# Learning a barstar-domain surface through antibody mutations

The target is a barstar (barnase inhibitor) domain-containing protein from Eubacteriales; barstar itself is known for blocking the ribonuclease barnase. The binder is an antibody Fv, with one heavy-chain and one light-chain variable domain. Residues are numbered sequentially along each chain, not by an antibody scheme.

Target sequence: MKTLIIDAASIDSMYTIHDRFIAAFDFAECYGETLDSLHDYLCEINKFDAHVKILNNSRLEEAVGAKEAAALRRVLTDTEAENPRFTVEFVD

Starting design, heavy chain then light chain: VH: EVQLVESGGGLVQPGGSLRLSCAASGFTISDYEIHWVRQAPGKGLEWVGWIDADNDHTNYADSVKGRFTISADTSKNTAYLQMNSLRAEDTAVYYCARLDHLDPASGRGMRALDYWGQGTLVTVSS VL: DIQMTQSPSSLSASVGDRVTITCRASQDVYIKLAWYQQKPGKAPKLLIYSASNLYSGVPSRFSGSGSGTDFTLTISSLQPEDFATYYCQQYLYKPRTFGQGTKVEIK

Structure prediction before any mutation:
Amino acid sequence: MKTLIIDAASIDSMYTIHDRFIAAFDFAECYGETLDSLHDYLCEINKFDAHVKILNNSRLEEAVGAKEAAALRRVLTDTEAENPRFTVEFVD
Amino acid sequence: EVQLVESGGGLVQPGGSLRLSCAASGFTISDYEIHWVRQAPGKGLEWVGWIDADNDHTNYADSVKGRFTISADTSKNTAYLQMNSLRAEDTAVYYCARLDHLDPASGRGMRALDYWGQGTLVTVSS
Amino acid sequence: DIQMTQSPSSLSASVGDRVTITCRASQDVYIKLAWYQQKPGKAPKLLIYSASNLYSGVPSRFSGSGSGTDFTLTISSLQPEDFATYYCQQYLYKPRTFGQGTKVEIK
């Protein structure tokens, strides 16, 4: 099982979010740093269980902007519904 | 030619305020992040914060959050650092710098500060 | 905050020498590390990004390596214009933190 903990207090852009996912889950070099690519890559995880934990979730809008925060949360919850190996939790 | 020019530094008393300007030329600031980095005399570099001038999204170091405000005027191609409640530890040369989001050729972001201004000195002293 | 510790804090070297500077992060920063050069009275200049990528226009005698917590900047044959202070910076975690600097001086 691979666990990625993202503390929203330690985030200052969506680019940092992508970097955290690349590092934790070893995404291929051709990974596009977009939420669509994130969704695709997370949905294709099949060799390990993956868990993402977002700390200080209420600060995510401050970190990446309100529109981006909502889109990120949606990608993560959609992936949880679509890939049985992927789970996410949001914590304050 | 890409260029950033800081201005507005000077001597200010503790508790005072200053506004620094970062005038950009050779590129459109709304396509980039504009970062502020400071350097106390004889010391190393300290990140202050940044703005995405396209959507006015900002981020700040905890040491300045609530006291400093970064803004941009895209019509003047200029970013600003408003510094309030200044303290002696805010004494530094303040640089603005550009961060490139993405390298279109590789699809990977460089996300480093590729062009810096010359800096402007802020001295906070009674 | 992630502490970036550079070694050595200063060094003296002759033109033509091979110079190695190390940077250690207090936690894993993947490859999100940059190297900057700063001459007295001047702004920093970007040398290396993503740990090992040479920025456009930077001489090929500069190289970077490492990932995770341990990083190295190497100057293969020191030139007169390379006498400066060098800073590493991590940019994976907020706040983006710099090392304390390594001053390279003429012997």

The binder sits across a patch made of the target's loop S9–S13 region, the helix running through D19, R20, I22 and A23, the loop at Y31–E33, and a second helix around E61–V64. Much of this patch is acidic. Heavy-chain W50 and N59 and light-chain R96 meet the target's D12, while light-chain K32 and heavy-chain R111 reach D19. Light-chain Y30 lies against I22 and A23, and light-chain L92 and Y93 cover R20.

The structures are computed, and every change in binding is a prediction, not a measurement. Each step tests mutations on the parent sequence, the best design so far.

## Heavy-chain N59L and light-chain L92M

How does binding shift, if at all, when heavy-chain N59L in CDR-H2 and light-chain L92M in CDR-L3 are made together? It is predicted to hold about level, and the parent sequence stays as it was.

N59 hydrogen-bonds through its side chain to the backbone of the target's D12 and A63. L59 loses those bonds and instead lies against D12 and E62. M92 keeps L92's packing on D19 and R20 and its backbone hydrogen bond to R20. One nonpolar side chain replaces another at 92, which may be why that contact survives.

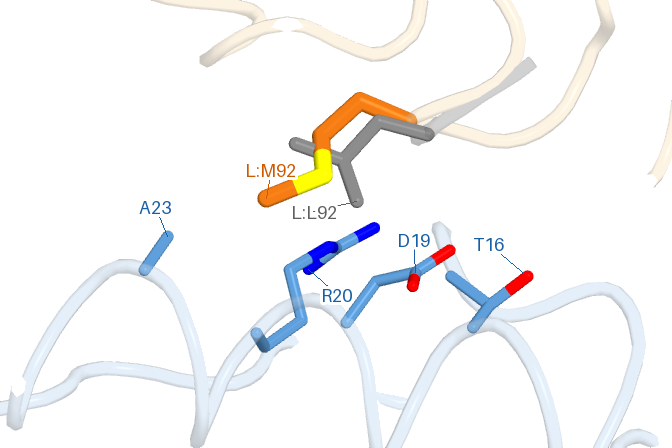
Light-chain L92M, old side chain gray and new one orange, with the target's T16, D19, R20 and A23 in blue. In every panel, a dashed line is a polar contact in that particular model; the description keeps to bonds found in a majority of the models.

## Light-chain K32T and R96N

Do K32T in CDR-L1 and R96N in CDR-L3, made together, damage binding to the target? They do: a large loss is predicted, and neither mutation is kept.

In the parent sequence, K32 forms a salt bridge with the target's D19, and R96 forms one with D12. The model cannot place the double variant reliably, so its new contacts can't be read. Both replacements are uncharged, so losing two positive charges opposite acidic residues is a likely reason, though the shares can't be separated.

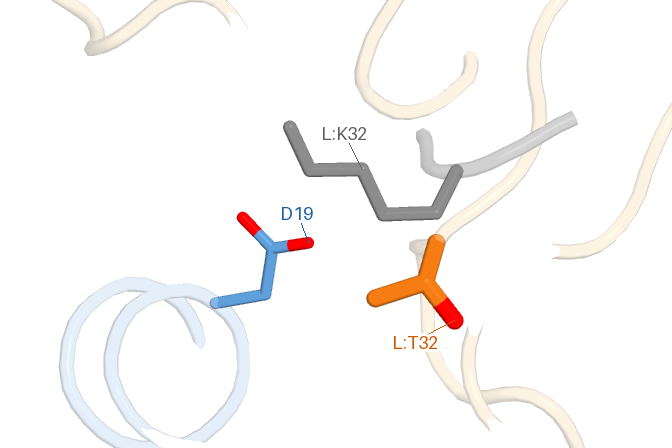
Light-chain K32T beside the target's D19.

## Light-chain Y93G

Suppose Y93G were introduced in CDR-L3. What would happen to binding? It would probably weaken a great deal, so the parent sequence keeps Y93.

The Y93 ring rests on the target's R20. Glycine has no side chain to do this, and the variant gets no trustworthy placement. With only one mutation made, the predicted loss belongs to this position, and the missing ring is the probable cause.

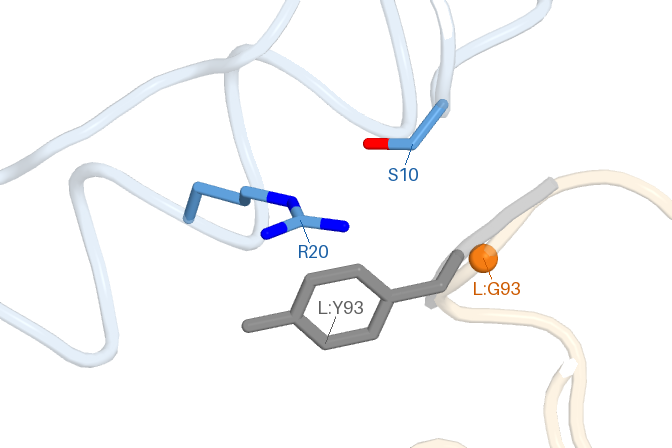
Light-chain Y93G near the target's S10 and R20.

## Light-chain K32H

After the K32H mutation in CDR-L1, is binding to the target going down? Yes, it is predicted to go down, and K32 stays.

H32 still touches the target's D19 but no longer forms the salt bridge. Histidine is mostly neutral at ordinary pH, so the weaker charge may explain the loss. Nearby, light-chain Y30 also loses its packing on I22, and L92 its packing on D19.

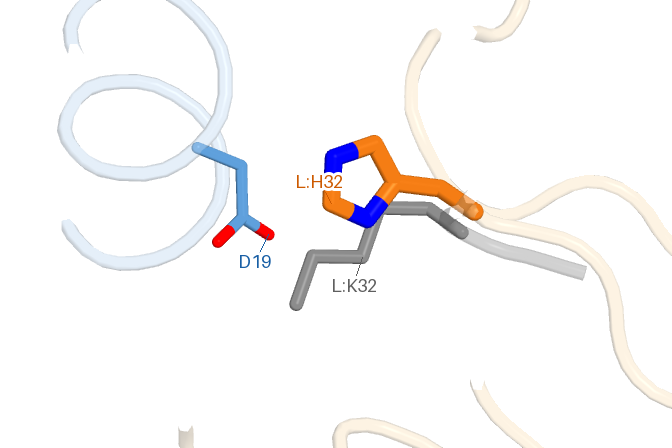
Light-chain K32H beside the target's D19.

## Heavy-chain W50T and R108K, light-chain K94Q

Does this trio, in CDR-H2, CDR-H3 and CDR-L3, leave binding unchanged? No, binding is expected to fall sharply, and the parent sequence stands.

W50 packs on the target's D12 and S13 and hydrogen-bonds to D12. R108 forms a salt bridge with E29. K94 pairs backbone to backbone with S10 and lies along S10, I11 and D12. The variant has no dependable pose. Threonine is far smaller than tryptophan, so lost packing at 50 may contribute, but nothing here isolates one mutation.

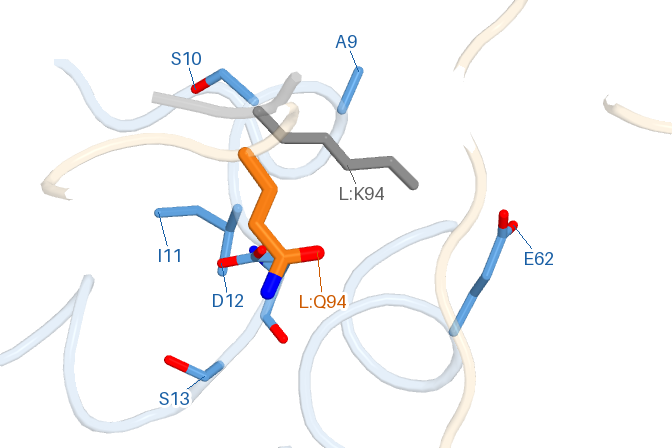
Light-chain K94Q, laid onto the earlier design's pose, near the target's A9, S10, I11, D12, S13 and E62.

## Heavy-chain G109A and light-chain Y91W

How would binding shift, if at all, with G109A in CDR-H3 and Y91W in CDR-L3? No real shift is predicted, and the parent sequence is unchanged.

Both positions sit at the edge of the contact. G109 and A109 each come only near the target's E33; Y91 is close to T16, and W91 to D19. Since neither side chain makes firm contact before or after, a level result is unsurprising. Small changes elsewhere, with light-chain R96 gaining a hydrogen bond to T16 and heavy-chain W50 and H57 each losing one to the target's backbone, leave the prediction level.

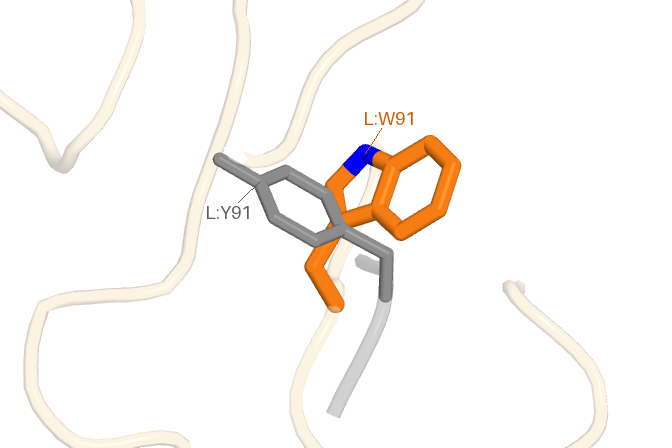
Light-chain Y91W, with no target residue close enough to be drawn.

## Light-chain L92S

Does L92S, alone in CDR-L3, damage binding? It does, and the predicted loss is large. L92 remains.

S92 keeps the backbone hydrogen bond to the target's R20 and adds a side-chain one, yet loses the packing on D19 and R20. Light-chain K94 even gains a salt bridge with E62. The likely lesson is that a small polar side chain cannot replace leucine's nonpolar bulk here.

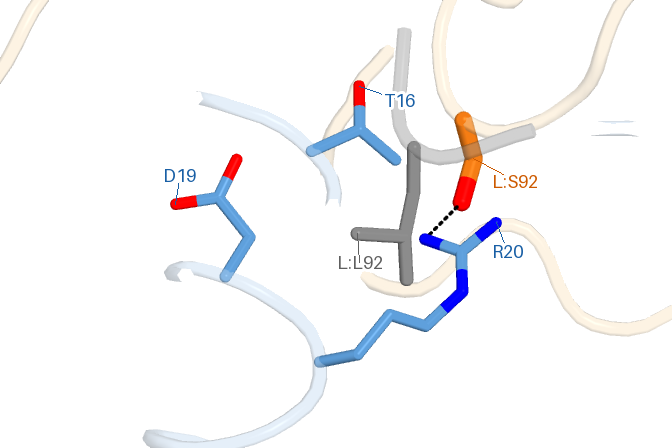
Light-chain L92S near the target's T16, D19 and R20.

## Heavy-chain R108Y and R111T, light-chain Y91S

Suppose R108Y and R111T in CDR-H3 were combined with Y91S in CDR-L3. What would happen to binding? It would likely improve, so all three mutations enter the parent sequence.

Y108 gives up R108's salt bridge with the target's E29, but packs on I22 and E29 and hydrogen-bonds to E29's backbone. T111 loses R111's packing on Y15 and its salt bridges with D19 and E33. S91, like Y91, only comes near T16. Tyrosine's aromatic packing on I22 is a plausible source of the gain, but the three changes came together.

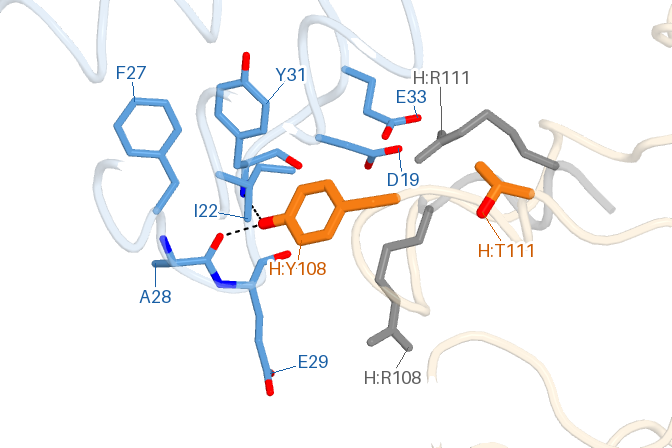
Heavy-chain R108Y and R111T near the target's D19, I22, F27, A28, E29, Y31 and E33.

## Heavy-chain G109S, light-chain Y30N and Y93F

With G109S in CDR-H3, Y30N in CDR-L1 and Y93F in CDR-L3, is binding going down? Yes, a drop is predicted, and none of the three is kept.

N30 still packs on the target's A23 but loses I22. F93 keeps its packing on R20, and S109 only skirts Y15, D19 and E33. Heavy-chain Y108 also stops packing on E29. Asparagine's smaller, polar side chain may suit the I22 and A23 surface poorly, though the step doesn't isolate it.

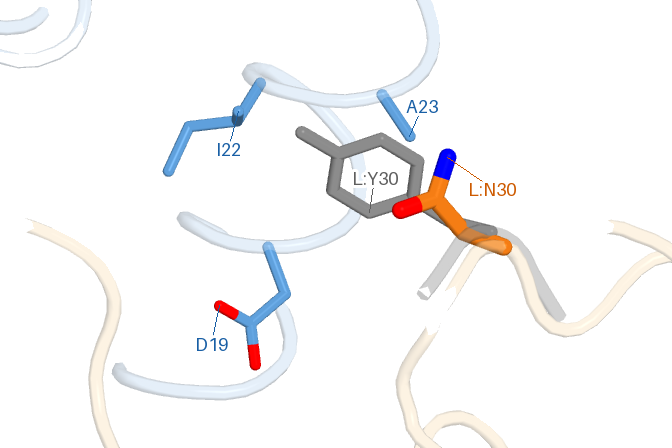
Light-chain Y30N near the target's D19, I22 and A23.

## Light-chain L92F

Does L92F in CDR-L3 leave binding unchanged? No, binding is predicted to go down, and L92 is retained.

The contacts alone don't explain this. F92 keeps the packing on the target's D19 and R20 and the backbone hydrogen bond to R20, and adds packing on A23. Perhaps the bulkier ring fits less comfortably than leucine.

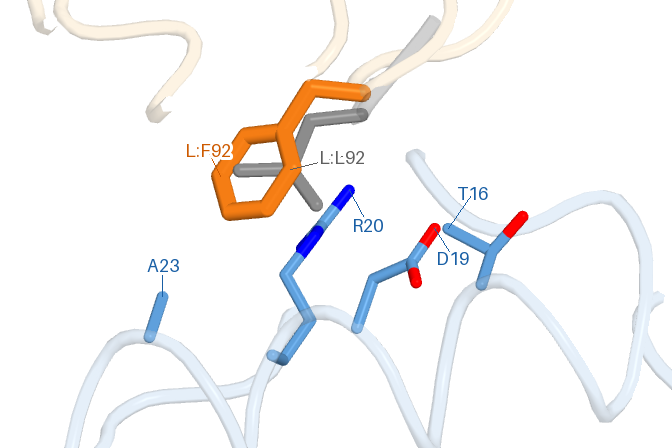
Light-chain L92F near the target's T16, D19, R20 and A23.

## Light-chain Y30W

How does binding shift, if at all, with Y30W in CDR-L1? It is predicted to shift upward, and W30 joins the parent sequence.

Y30 packs on the target's I22 and A23; W30 keeps both and adds D19. The larger aromatic surface probably helps, and as a single mutation it carries the credit. Light-chain K94 also regains packing on I11, while heavy-chain Y108 loses its packing on E29.

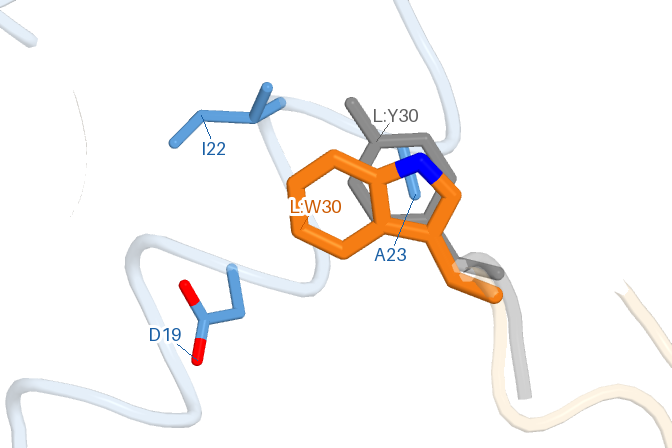
Light-chain Y30W against the target's D19, I22 and A23.

## Light-chain S91L and R96H

Do S91L and R96H, both in CDR-L3, damage binding? They do, with a large predicted loss, so S91 and R96 stay.

S91 only approaches the target's T16, whereas R96 forms a salt bridge with D12. The variant can't be placed with confidence. Weakening the positive charge opposite D12 is a reasonable suspect, but this pair alone can't settle it.

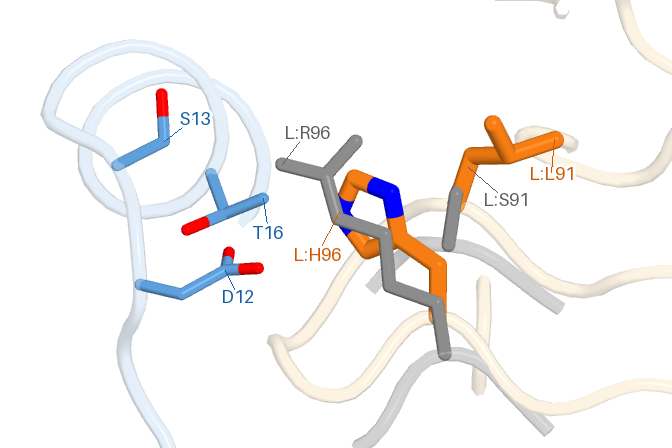
Light-chain S91L and R96H, laid onto the earlier design's pose, near the target's D12, S13 and T16.

## Heavy-chain G107L and G109E, light-chain K94M

Suppose G107L and G109E in CDR-H3 were joined by K94M in CDR-L3. What would happen to binding? It would probably weaken severely, and the parent sequence is kept.

G107 lies near the target's E29, G109 makes a backbone hydrogen bond to E33, and K94 spans S10, I11 and D12. No reliable pose emerges for the variant. Glutamate at 109 would bring a negative charge towards E33, a possible reason, but the three effects remain tangled.

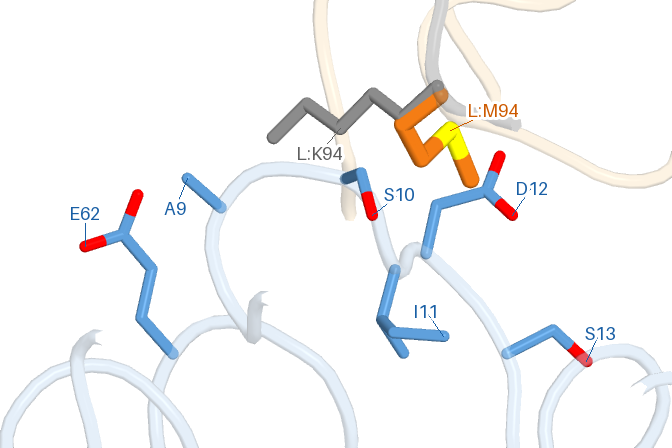
Light-chain K94M, laid onto the earlier design's pose, near the target's A9, S10, I11, D12, S13 and E62.

## Heavy-chain H101D

After H101D in CDR-H3, is binding going down? Yes, steeply, according to the prediction, and H101 stays.

H101 packs on the target's Y15. D101 holds no steady contact, the whole pose shifts, and heavy-chain H57 loses its hydrogen bond to the backbone of E62. The likely reason is that a small, negatively charged side chain can't replace the histidine ring against Y15.

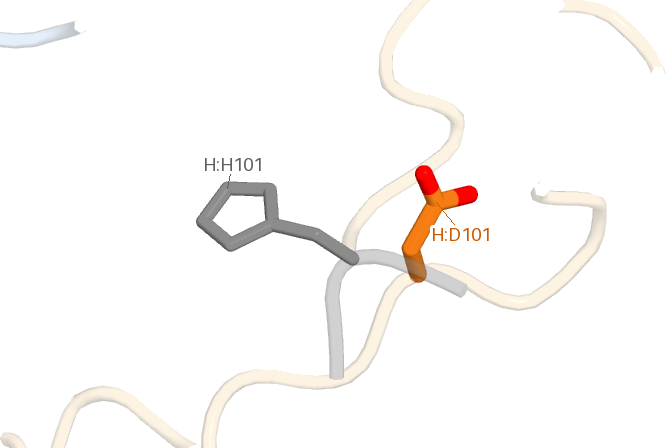
Heavy-chain H101D, with the old binder laid onto the new pose and no target residue close enough to be drawn.

## Heavy-chain G109R and T111R

Does pairing G109R with T111R, both in CDR-H3, leave binding unchanged? No, binding is predicted to go up, and both arginines are carried forward.

G109 offers only a backbone hydrogen bond to the target's E33. R109 packs on E33, forms a salt bridge with it, and hydrogen-bonds to the backbone of Y31. T111 merely comes near D19, while R111, the starting design's residue, packs on Y15 and forms a salt bridge with E33. Positive charge facing E33 probably drives the gain, though the two share the credit.

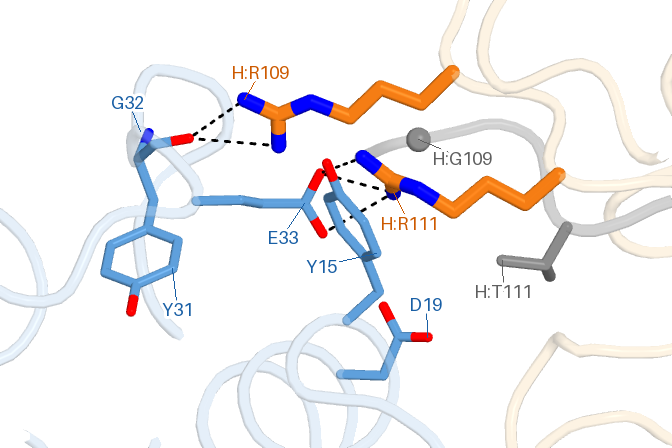
Heavy-chain G109R and T111R near the target's Y15, D19, Y31, G32 and E33.

## Light-chain R96H

How does binding shift, if at all, with R96H alone in CDR-L3? It is predicted to shift far downward, so R96 stays.

H96 still packs on the target's D12 and hydrogen-bonds to it, but the salt bridge is gone. Arginine's lasting positive charge seems to be what matters. Two backbone hydrogen bonds also disappear, from heavy-chain W50 to D12 and from R109 to Y31.

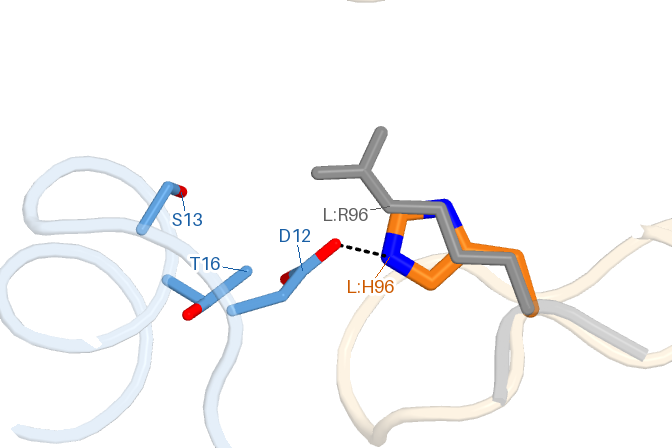
Light-chain R96H near the target's D12, S13 and T16.

## Light-chain L92S in the current parent

Does L92S damage binding in this changed parent sequence? It does; a clear loss is predicted, and L92 is kept.

S92 again has its hydrogen bonds to the target's R20 but not the packing on D19 and R20, and light-chain K94 again gains a salt bridge with E62. Lost nonpolar packing remains the likeliest reason.

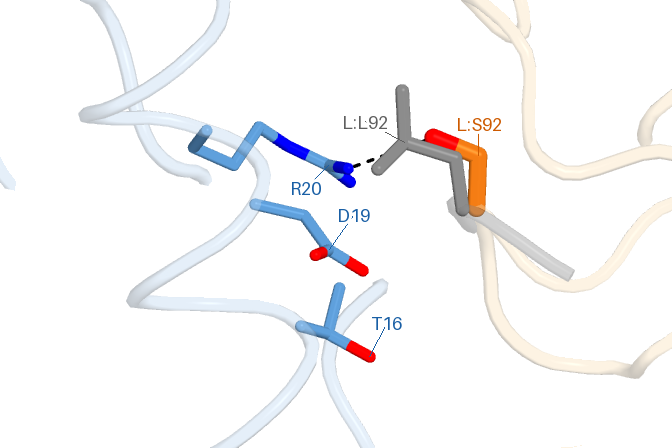
Light-chain L92S near the target's T16, D19 and R20.

## The best design

The best design carries heavy-chain R108Y and G109R and light-chain Y30W and Y91S, with R111 back as it began. Its binding is predicted to be far better than the starting design's.

Final sequence, heavy chain then light chain: VH: EVQLVESGGGLVQPGGSLRLSCAASGFTISDYEIHWVRQAPGKGLEWVGWIDADNDHTNYADSVKGRFTISADTSKNTAYLQMNSLRAEDTAVYYCARLDHLDPASGYRMRALDYWGQGTLVTVSS VL: DIQMTQSPSSLSASVGDRVTITCRASQDVWIKLAWYQQKPGKAPKLLIYSASNLYSGVPSRFSGSGSGTDFTLTISSLQPEDFATYYCQQSLYKPRTFGQGTKVEIK

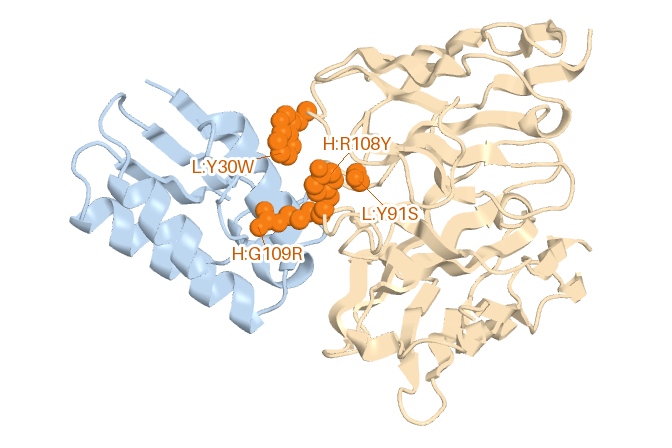
The whole final complex, target pale blue and binder pale orange, with side chains that differ from the start as orange spheres.

## What this target wants from a binder

The predictions favor positive charge opposite the target's acidic residues. Light-chain R96 facing D12 is the clearest case: histidine fails there even alone. Light-chain K32 facing D19 also resists histidine. Heavy-chain R109 and R111 suit E33, but as a pair; R111T was also part of an improving step, so R111's own worth is uncertain.

Aromatic and nonpolar surface matters too. Light-chain position 30 favors a broad ring over I22 and A23, with tryptophan ahead of tyrosine. Position 93 needs a side chain over R20, and a ring serves. Position 92 wants leucine or something similar: methionine is tolerated alongside N59L, serine loses packing, and phenylalanine does worse for reasons the contacts leave open. Heavy-chain H101 should keep its ring on Y15, and Y108 is promising but was never isolated.

Avoid acid at heavy-chain 101, and be wary of it at 109, where it was tested only in company. Heavy-chain W50 and light-chain K94 are best left alone, since changes there came only within sharply losing groups. Light-chain 91 touches little, so it offers little to gain.